Designing an antibody against a TerB family protein

How does an antibody grip a helical surface where acidic side chains sit beside greasy ones? Charged groups need partners to repay the loss of water, while hydrocarbons need close-fitting cover. Our target is a TerB family tellurite resistance protein from Luteimonas, possibly just one domain of it. Every structure and binding effect here is computed, not measured.

Target: MPERLPPHLQLALASVPVFTNDGKLDLGELERLLALALADHVLDDDEKRVVANVLDRAEADGVDADVLLRIQEIRSEHALG

Starting antibody Fv: VH: QVQLVQSGAEVKKPGASVKVSCKASGYTFTLLYIHWVRQAPGQGLEYMGWIFIKNGKTNYAQKFQGRVTMTRDTSISTVYMEVRRLRSDDTAVYYCATLSPRQPVWGQGTLVTVSS VL: DIVMTQSPSSLSASVGDRVTITCRASQNIRNSLHWYQHEPGKAPKLLIYAADILQGGVTSRFSGSGSGTDFTLTISTLQPEDFATYYCLQARSFPLTFGGGTKVDIK

This is the structural model for those sequences.
């Protein structure tokens, strides 16, 4: 669990179990997660690691091809590797 | 600011091989899947497969299994796609692309002409 | 492989016409359907992603609808720059597959 994350990351992380608990993350759900986590925010290295781990979990749950490609686009844009 | 720039046009004889390059800029290159799509004259777009840059893993559409090889060189941010044992019906424009759903990036295309 | 059946393969239309192009998937692809415009000599251009979301910078004359197996691209008022070939692309599973294309020509 993140201990002392910014409010926007706390909110984004709280939303992830809801999306992934119902099965595969879809594109609309991913975009909402990203809006909460990344819009107008600069993330430090630890926060980037937290977001990258969330994306890792989503991919591990199995996603459609376009969701996978969107995740890859996001990782590339924000250096979330 | 993301770009994919491909190598220039090629003319080949049947039976030869062609290797097209695709250089990426403005990316974290190792995190990309690079896809290849071709279009023969008078035909539609045809998906060929992908390479994941981080580990070099590939996935080829069944039609191209055994004749296509995709590789990468991370030191120069470049992907290569090779078609072997060329036939006249391999004449096409070949594109590299990210094919992401929101902001796909396409290379400019590389015309490969196979003629005797 | 998921087969995409696109129709019509070609059509002739006048500036100002409403144009409708359809794609049918051989199995459920949810909303993982994207529409591309392709002009000779250029790379394909994304118009619509996720069945009905307009790509940024694309004119609102283009719209998409559908889910599951049946999808439609509509051009509300055809303009001279819209004479091109249109493709649907399914992106639910690899290999990705394009429809056969719809060439829109001047009547």
């Amino acid at each position: 669990m993140p201990e002392r994350l910014p409010p926007h990351l706390q909110l984004a992380l709280a939303s992830v179990p809801v999306f992934t608990n119902d099965g595969k993350l879809d594109l609309g759900e991913l975009e909402r997660l990203l809006a909460l986590a990344l819009a107008d925010h600069v993330l430090d290295d630890d926060e980037k690691r937290v977001v990258a781990n969330v994306l890792d979990r989503a991919e591990a749950d199995g996603v459609d091809a376009d969701v996978l490609l969107r995740i890859q686009e996001i990782r590339s844009e924000h250096a979330l590797g | 600011q993301v770009q994919l720039v491909q190598s220039g046009a090629e003319v080949k004889k049947p039976g030869a091989s062609v290797k097209v390059s695709c250089k990426a800029s403005g990316y974290t290159f190792t995190l990309l899947y690079i896809h290849w799509v071709r279009q023969a004259p008078g035909q539609g777009l045809e998906y060929m497969g992908w390479i994941f840059i981080k580990n070099g893993k590939t996935n080829y559409a069944q039609k191209f299994q055994g004749r296509v090889t995709m590789t990468r060189d991370t030191s120069i941010s470049t992907v290569y796609m090779e078609v072997r044992r060329l036939r006249s019906d391999d004449t096409a424009v070949y594109y590299c692309a990210t094919l992401s759903p929101r902001q796909p990036v396409w290379g400019q295309g590389t015309l490969v002409t196979v003629s005797s | 492989d998921i087969v995409m059946t696109q129709s019509p393969s070609s059509l002739s239309a006048s500036v100002g016409d409403r144009v409708t192009i359809t794609c049918r998937a051989s199995q459920n692809i949810r909303n993982s359907l994207h529409w591309y415009q392709h002009e000779p000599g250029k790379a394909p251009k994304l118009l619509i992603y996720a069945a009905d979301i307009l790509q940024g910078g694309v004119t609102s004359r283009f719209s998409g609808s559908g889910s599951g197996t049946d999808f439609t691209l509509t051009i509300s008022t055809l303009q001279p720059e819209d004479f091109a070939t249109y493709y649907c692309l399914q992106a639910r599973s690899f290999p990705l597959t394009f429809g056969g294309g719809t060439k829109v020509d001047i009547k």

H: and L: mark the antibody's heavy and light chains, each numbered sequentially, and unprefixed residues belong to the target. Each candidate is built from, and compared with, the best design so far: the incumbent.

1. Q: H:Leu31 rests on Arg75 and Gly81, and H:Tyr33 on Leu68, Leu69 and Gln72. With H:leucine 31 to methionine and H:tyrosine 33 to lysine, is predicted binding better, worse or the same? A: Far worse, and no reliable complex emerges. Replacing a ring with a charge beside two leucines may be costly, though neither substitution is tested alone.

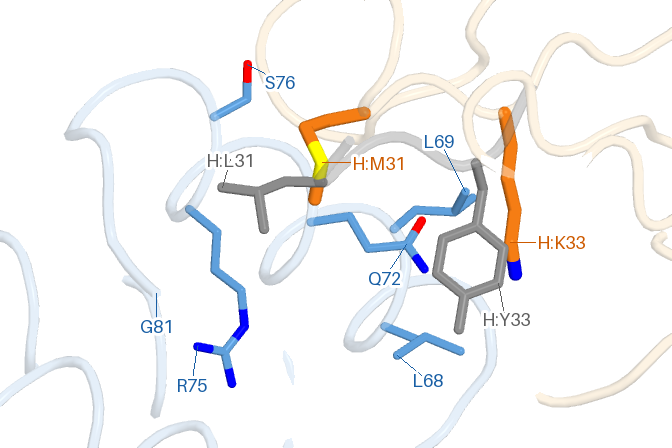
H:tyrosine 33 to lysine and H:leucine 31 to methionine near Leu68, Gln72 and Arg75, with old side chains gray, new ones orange and target residues blue. Dashes in these pictures mark polar contacts in a single prediction; the text follows the consensus of the predictions, so the two can differ.

2. Q: L:His34 grazes Asp66, L:Ala91 bonds to its backbone, and L:Arg92 pairs with Asp64. Are L:histidine 34 to arginine, L:alanine 91 to arginine and L:arginine 92 to asparagine likely to harm binding? A: Yes, likely very harmful. The model finds no convincing pose. Perhaps two long arginines crowd the backbone contact, while asparagine forfeits the salt bridge.

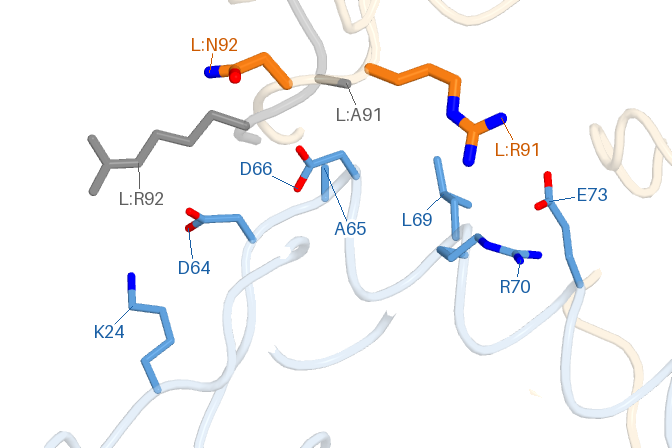
L:alanine 91 to arginine and L:arginine 92 to asparagine near Asp64, Ala65 and Asp66.

3. Q: H:Pro101 lies against Leu27, Asp66, Leu69 and Arg70. Does H:proline 101 to histidine do anything to predicted binding? A: Not really. The pose shifts, and histidine keeps Leu27 and hydrogen-bonds to the target's Glu31. Light-chain gains seem to offset heavy-chain losses.

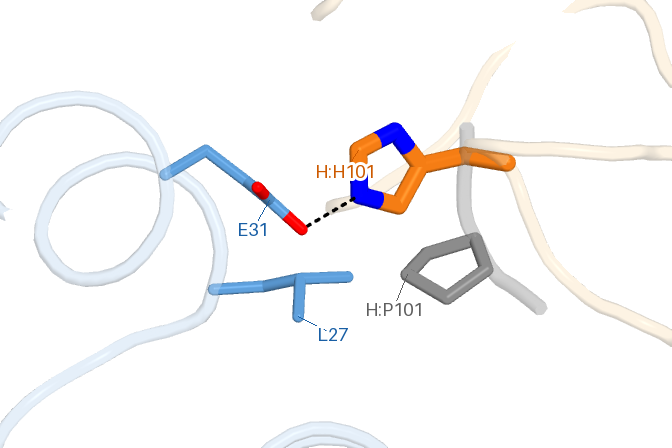
H:proline 101 to histidine beside Leu27 and Glu31, with the old binder laid onto the new pose.

4. Q: H:Ser100 hydrogen-bonds to Glu73 and L:Ser32 to Asp66, while L:Leu96 brushes Ala65 and Leu69. What do H:serine 100 to phenylalanine, L:serine 32 to lysine and L:leucine 96 to aspartate do to complex formation? A: It is predicted to be strongly disfavoured, with no trustworthy pose. Lysine may not fit, or aspartate may suit its nonpolar neighbours poorly. We cannot separate the three effects.

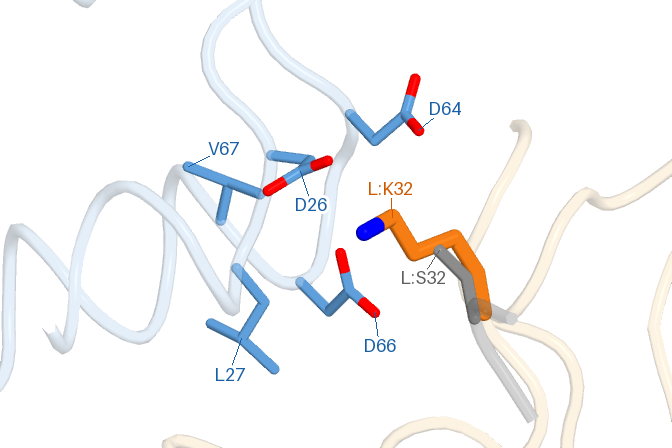
L:serine 32 to lysine near Asp64 and Asp66, with the candidate laid onto the incumbent's pose.

5. Q: Recall H:Leu31 on Arg75 and Gly81, and L:His34 at the edge of Asp66. Would the antibody bind better or worse after H:leucine 31 to glutamate and L:histidine 34 to lysine? A: Worse, by prediction. Glutamate keeps those contacts and adds Ser76 but forms no salt bridge, and lysine finds no steady partner. Unpaired charges may be the cost.

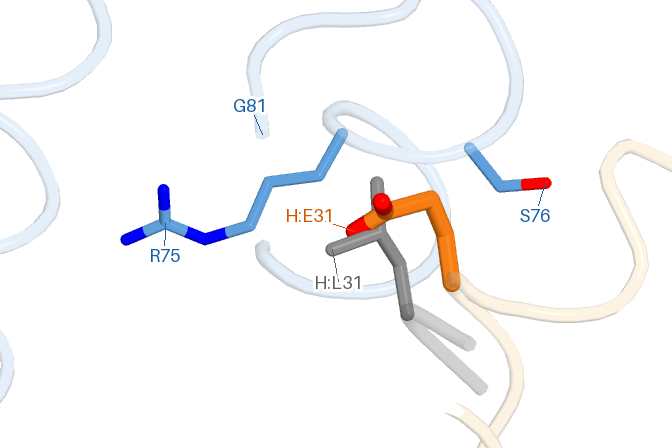
H:leucine 31 to glutamate beside Arg75, Ser76 and Gly81.

6. Q: H:Ser100 touches Leu69 and bonds to Glu73. Is H:serine 100 to tyrosine predicted to be better, worse or the same? A: The same. Tyrosine loses that bond and lies along Gln72, Glu73 and Ser76. The pose shifts, apparently making room for the ring.

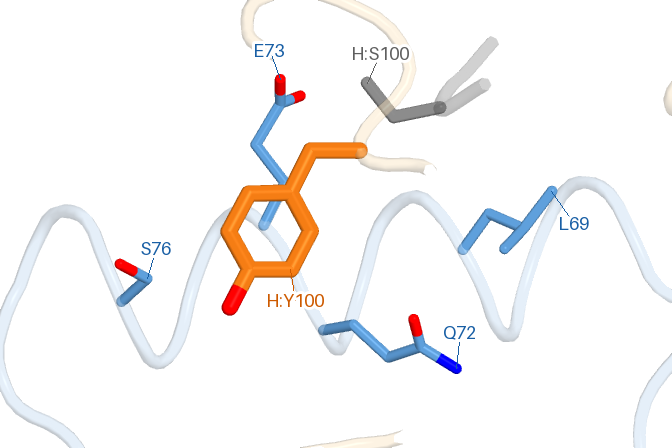
H:serine 100 to tyrosine among Leu69, Gln72, Glu73 and Ser76.

7. Q: L:Ser32 offers Asp66 a hydrogen bond. Is L:serine 32 to alanine likely to harm binding? A: No, likely beneficial, and this becomes the incumbent. Alanine hardly reaches Asp66, but the pose shifts: H:Tyr33 bonds to Glu59 and Gln72, and H:Trp50 meets Leu68, although H:Ser100 loses its bond to Glu73. Giving up one bond may allow a better overall fit.

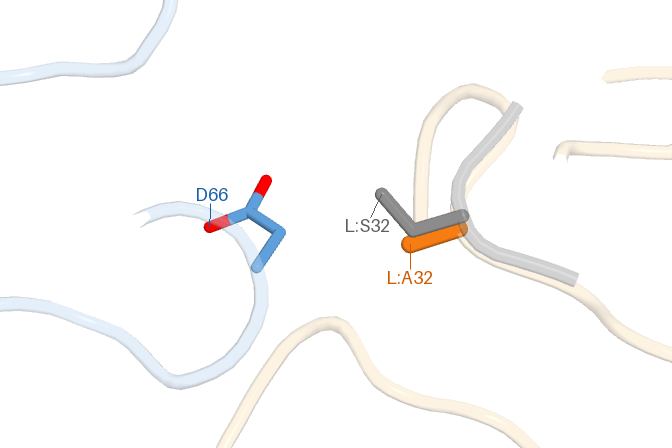
L:serine 32 to alanine beside Asp66, with the old binder laid onto the new pose.

8. Q: H:Ser100 now touches Glu73, H:Gln103 bonds to Ser76, and L:Arg92 pairs with Asp64 and Asp66. Do H:serine 100 to threonine, H:glutamine 103 to leucine and L:arginine 92 to lysine change predicted binding? A: Not really. Threonine adds Leu69 and Gln72, while leucine loses the Ser76 bond. Lysine preserves both salt bridges, suggesting that either positive side chain can serve.

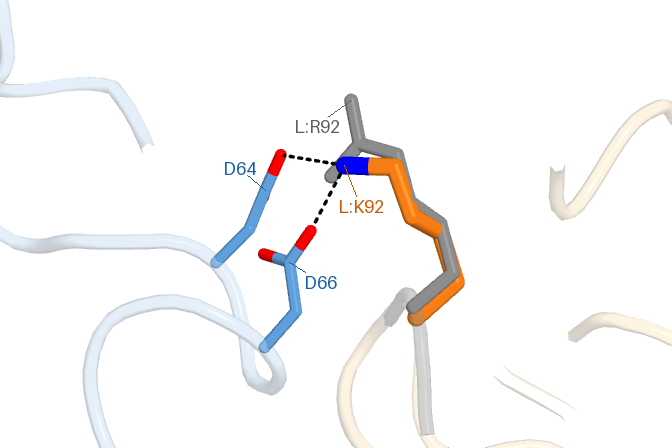
L:arginine 92 to lysine beside Asp64 and Asp66.

9. Q: H:Lys57 skims Glu59 and Ala60. How does H:lysine 57 to asparagine affect complex formation? A: It is predicted to be essentially unaffected. Asparagine makes no lasting contact, but the lysine probably contributed little.

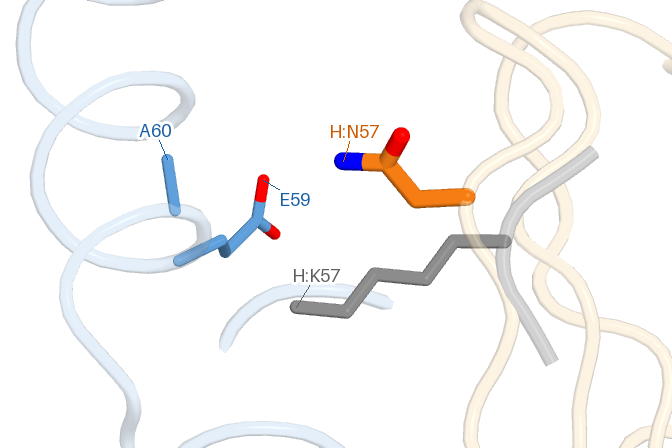
H:lysine 57 to asparagine near Glu59 and Ala60.

10. Q: H:Tyr33 bonds to Glu59 and Gln72 and covers Leu68, while L:Ser93 just reaches Ala65. Would binding be better or worse after H:tyrosine 33 to histidine and L:serine 93 to leucine? A: Better in the model, so both are carried forward. Histidine retains the Glu59 bond and contact with Leu68 and Gln72. Leucine and L:Phe94 now lean on Asp64, and L:Arg92 gains a backbone bond to Asp66. A snugger light-chain loop may explain the gain, but either substitution could be responsible.

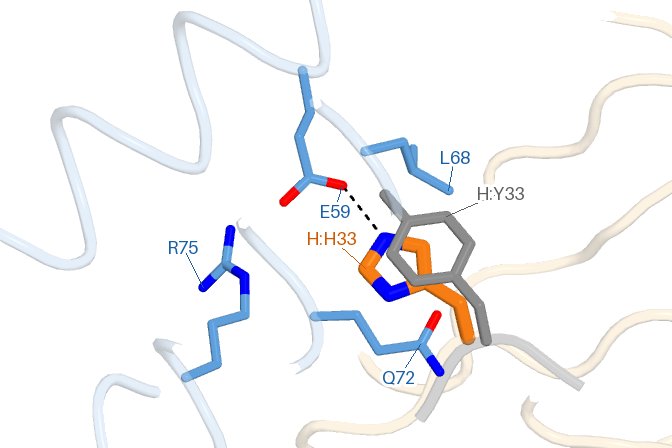
H:tyrosine 33 to histidine among Glu59, Leu68, Gln72 and Arg75.

11. Q: L:Leu96 only brushes Ala65. Is L:leucine 96 to methionine predicted to be better, worse or the same? A: The same. Methionine sits more firmly on Ala65, but this exchange of nonpolar side chains seems to add little.

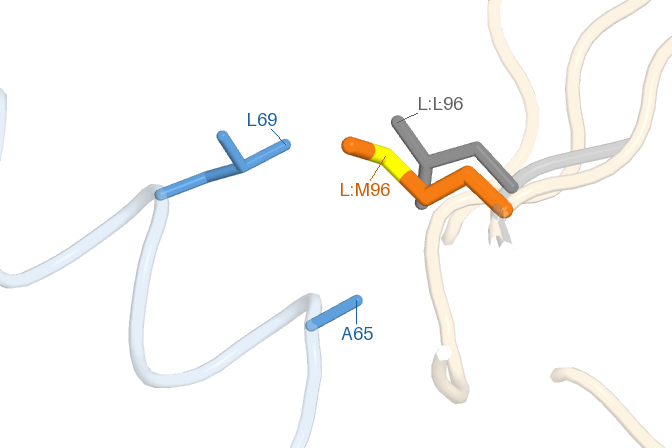
L:leucine 96 to methionine near Ala65 and Leu69.

12. Q: H:Thr28 touches Ser76, and H:Arg102 pairs with Glu73 but lies near the like-charged Arg70. Are H:threonine 28 to alanine and H:arginine 102 to serine likely to harm binding? A: No, likely neutral. Alanine lets go of Ser76, while serine hydrogen-bonds to Glu73. Relief from repulsion may balance the lost salt bridge.

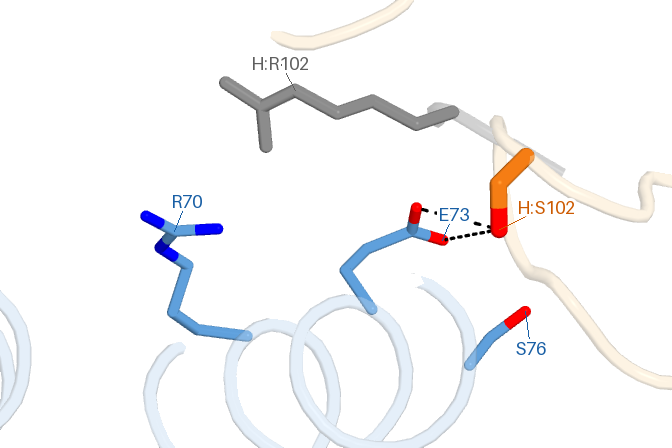
H:arginine 102 to serine near Arg70, Glu73 and Ser76.

13. Q: H:Leu31 contacts Arg75 and Ala79, and L:Phe94 covers Asp64, Ala65 and Leu68. Do H:leucine 31 to tyrosine and L:phenylalanine 94 to serine do anything to binding? A: Yes, they are predicted to weaken it greatly. Tyrosine adds Leu80 and Gly81, but serine retains only a glancing contact with Ala65. Uncovering that patch is the likelier cause, although the pair leaves this unproven.

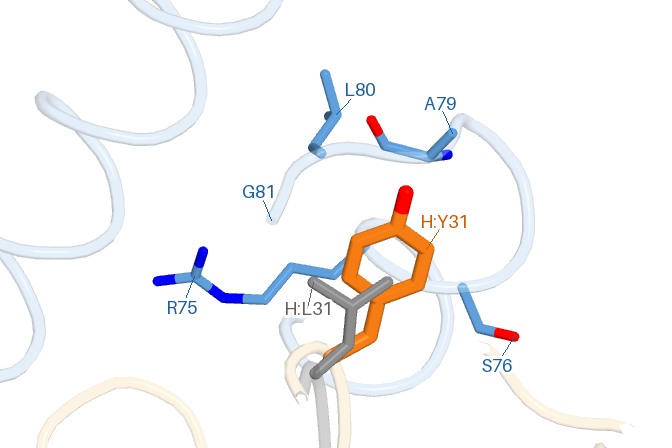
H:leucine 31 to tyrosine near Arg75, Ala79, Leu80 and Gly81.

14. Q: H:Tyr27 has no steady partner, and H:Phe52 rests on Arg75. What do H:tyrosine 27 to valine and H:phenylalanine 52 to aspartate do to complex formation? A: It is predicted to be about as favourable as before, but in a different pose. Neither new residue holds the target, so their contacts do not explain the tie.

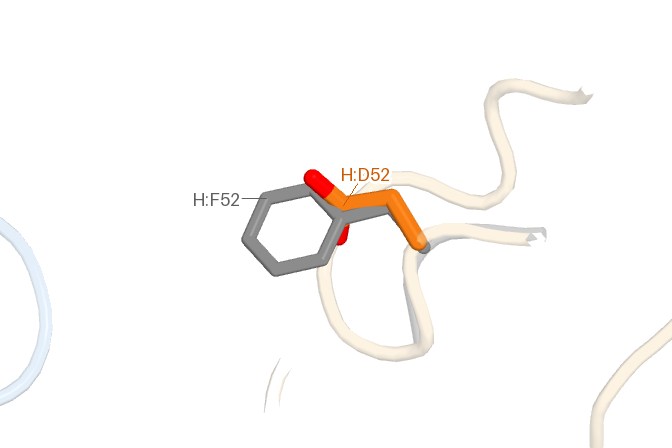
H:phenylalanine 52 to aspartate, with the old binder laid onto the new pose and no target residue close enough to draw.

15. Q: H:Lys57 skims Glu59 and Ala60, H:Pro101 grazes Glu73, and L:Phe94 covers Asp64, Ala65 and Leu68. Would binding be better or worse after H:lysine 57 to asparagine, H:proline 101 to histidine and L:phenylalanine 94 to tryptophan? A: Better, as modelled, and all three are kept. Tryptophan preserves the cover and hydrogen-bonds to the Val63 backbone. Histidine meets Glu73 with a backbone bond, while asparagine scarcely touches Ala60. The heavy-chain substitutions were each neutral alone, which points toward tryptophan, but those tests used earlier incumbents.

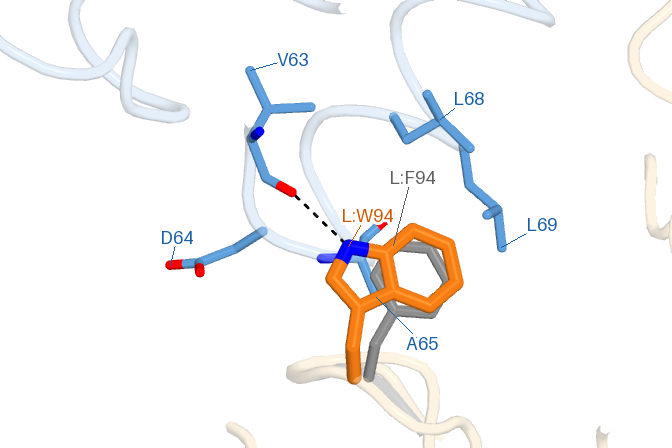
L:phenylalanine 94 to tryptophan among Val63, Asp64, Ala65 and Leu68.

The best design overall is candidate 15, predicted to bind far better than the start through a confidently modelled interface. It carries H:His33, H:Asn57, H:His101, L:Ala32, L:Leu93 and L:Trp94.

Final sequence: VH: QVQLVQSGAEVKKPGASVKVSCKASGYTFTLLHIHWVRQAPGQGLEYMGWIFIKNGNTNYAQKFQGRVTMTRDTSISTVYMEVRRLRSDDTAVYYCATLSHRQPVWGQGTLVTVSS VL: DIVMTQSPSSLSASVGDRVTITCRASQNIRNALHWYQHEPGKAPKLLIYAADILQGGVTSRFSGSGSGTDFTLTISTLQPEDFATYYCLQARLWPLTFGGGTKVDIK

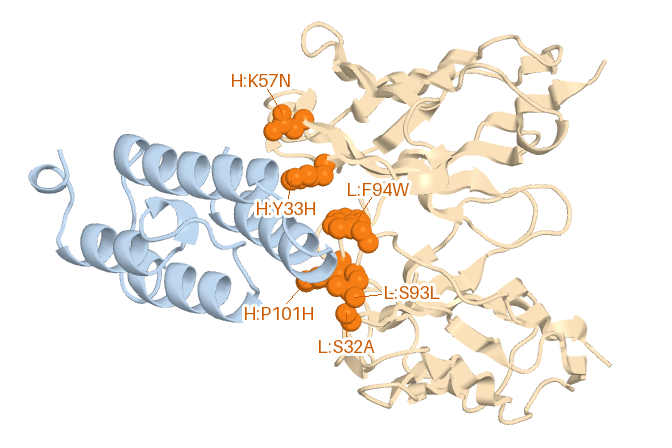
The whole final complex, with the target pale blue, the binder pale orange and side chains that differ from the start as orange spheres.

What does this target want? Around Val63 to Leu68, the predictions favour a large aromatic at L:94, a positive side chain at L:92 for Asp64 and Asp66, and leucine at L:93. They favour alanine at L:32 and retain it at L:91, whose backbone bonds to Asp66. On the heavy chain, they favour a hydrogen-bonding ring at H:33 spanning Glu59, Leu68 and Gln72, supported by H:Trp50. H:Lys54 pairs with Asp56, and H:100 to H:102 meet Glu73 while tolerating varied side chains.

The predictions argue against shrinking L:94, or adding charge at H:33, L:32, L:34, L:91 or L:96 without a well-placed partner. Every candidate that replaces H:Leu31 also fares worse. All these warnings come from combined substitutions, so the blame at any one position remains an inference.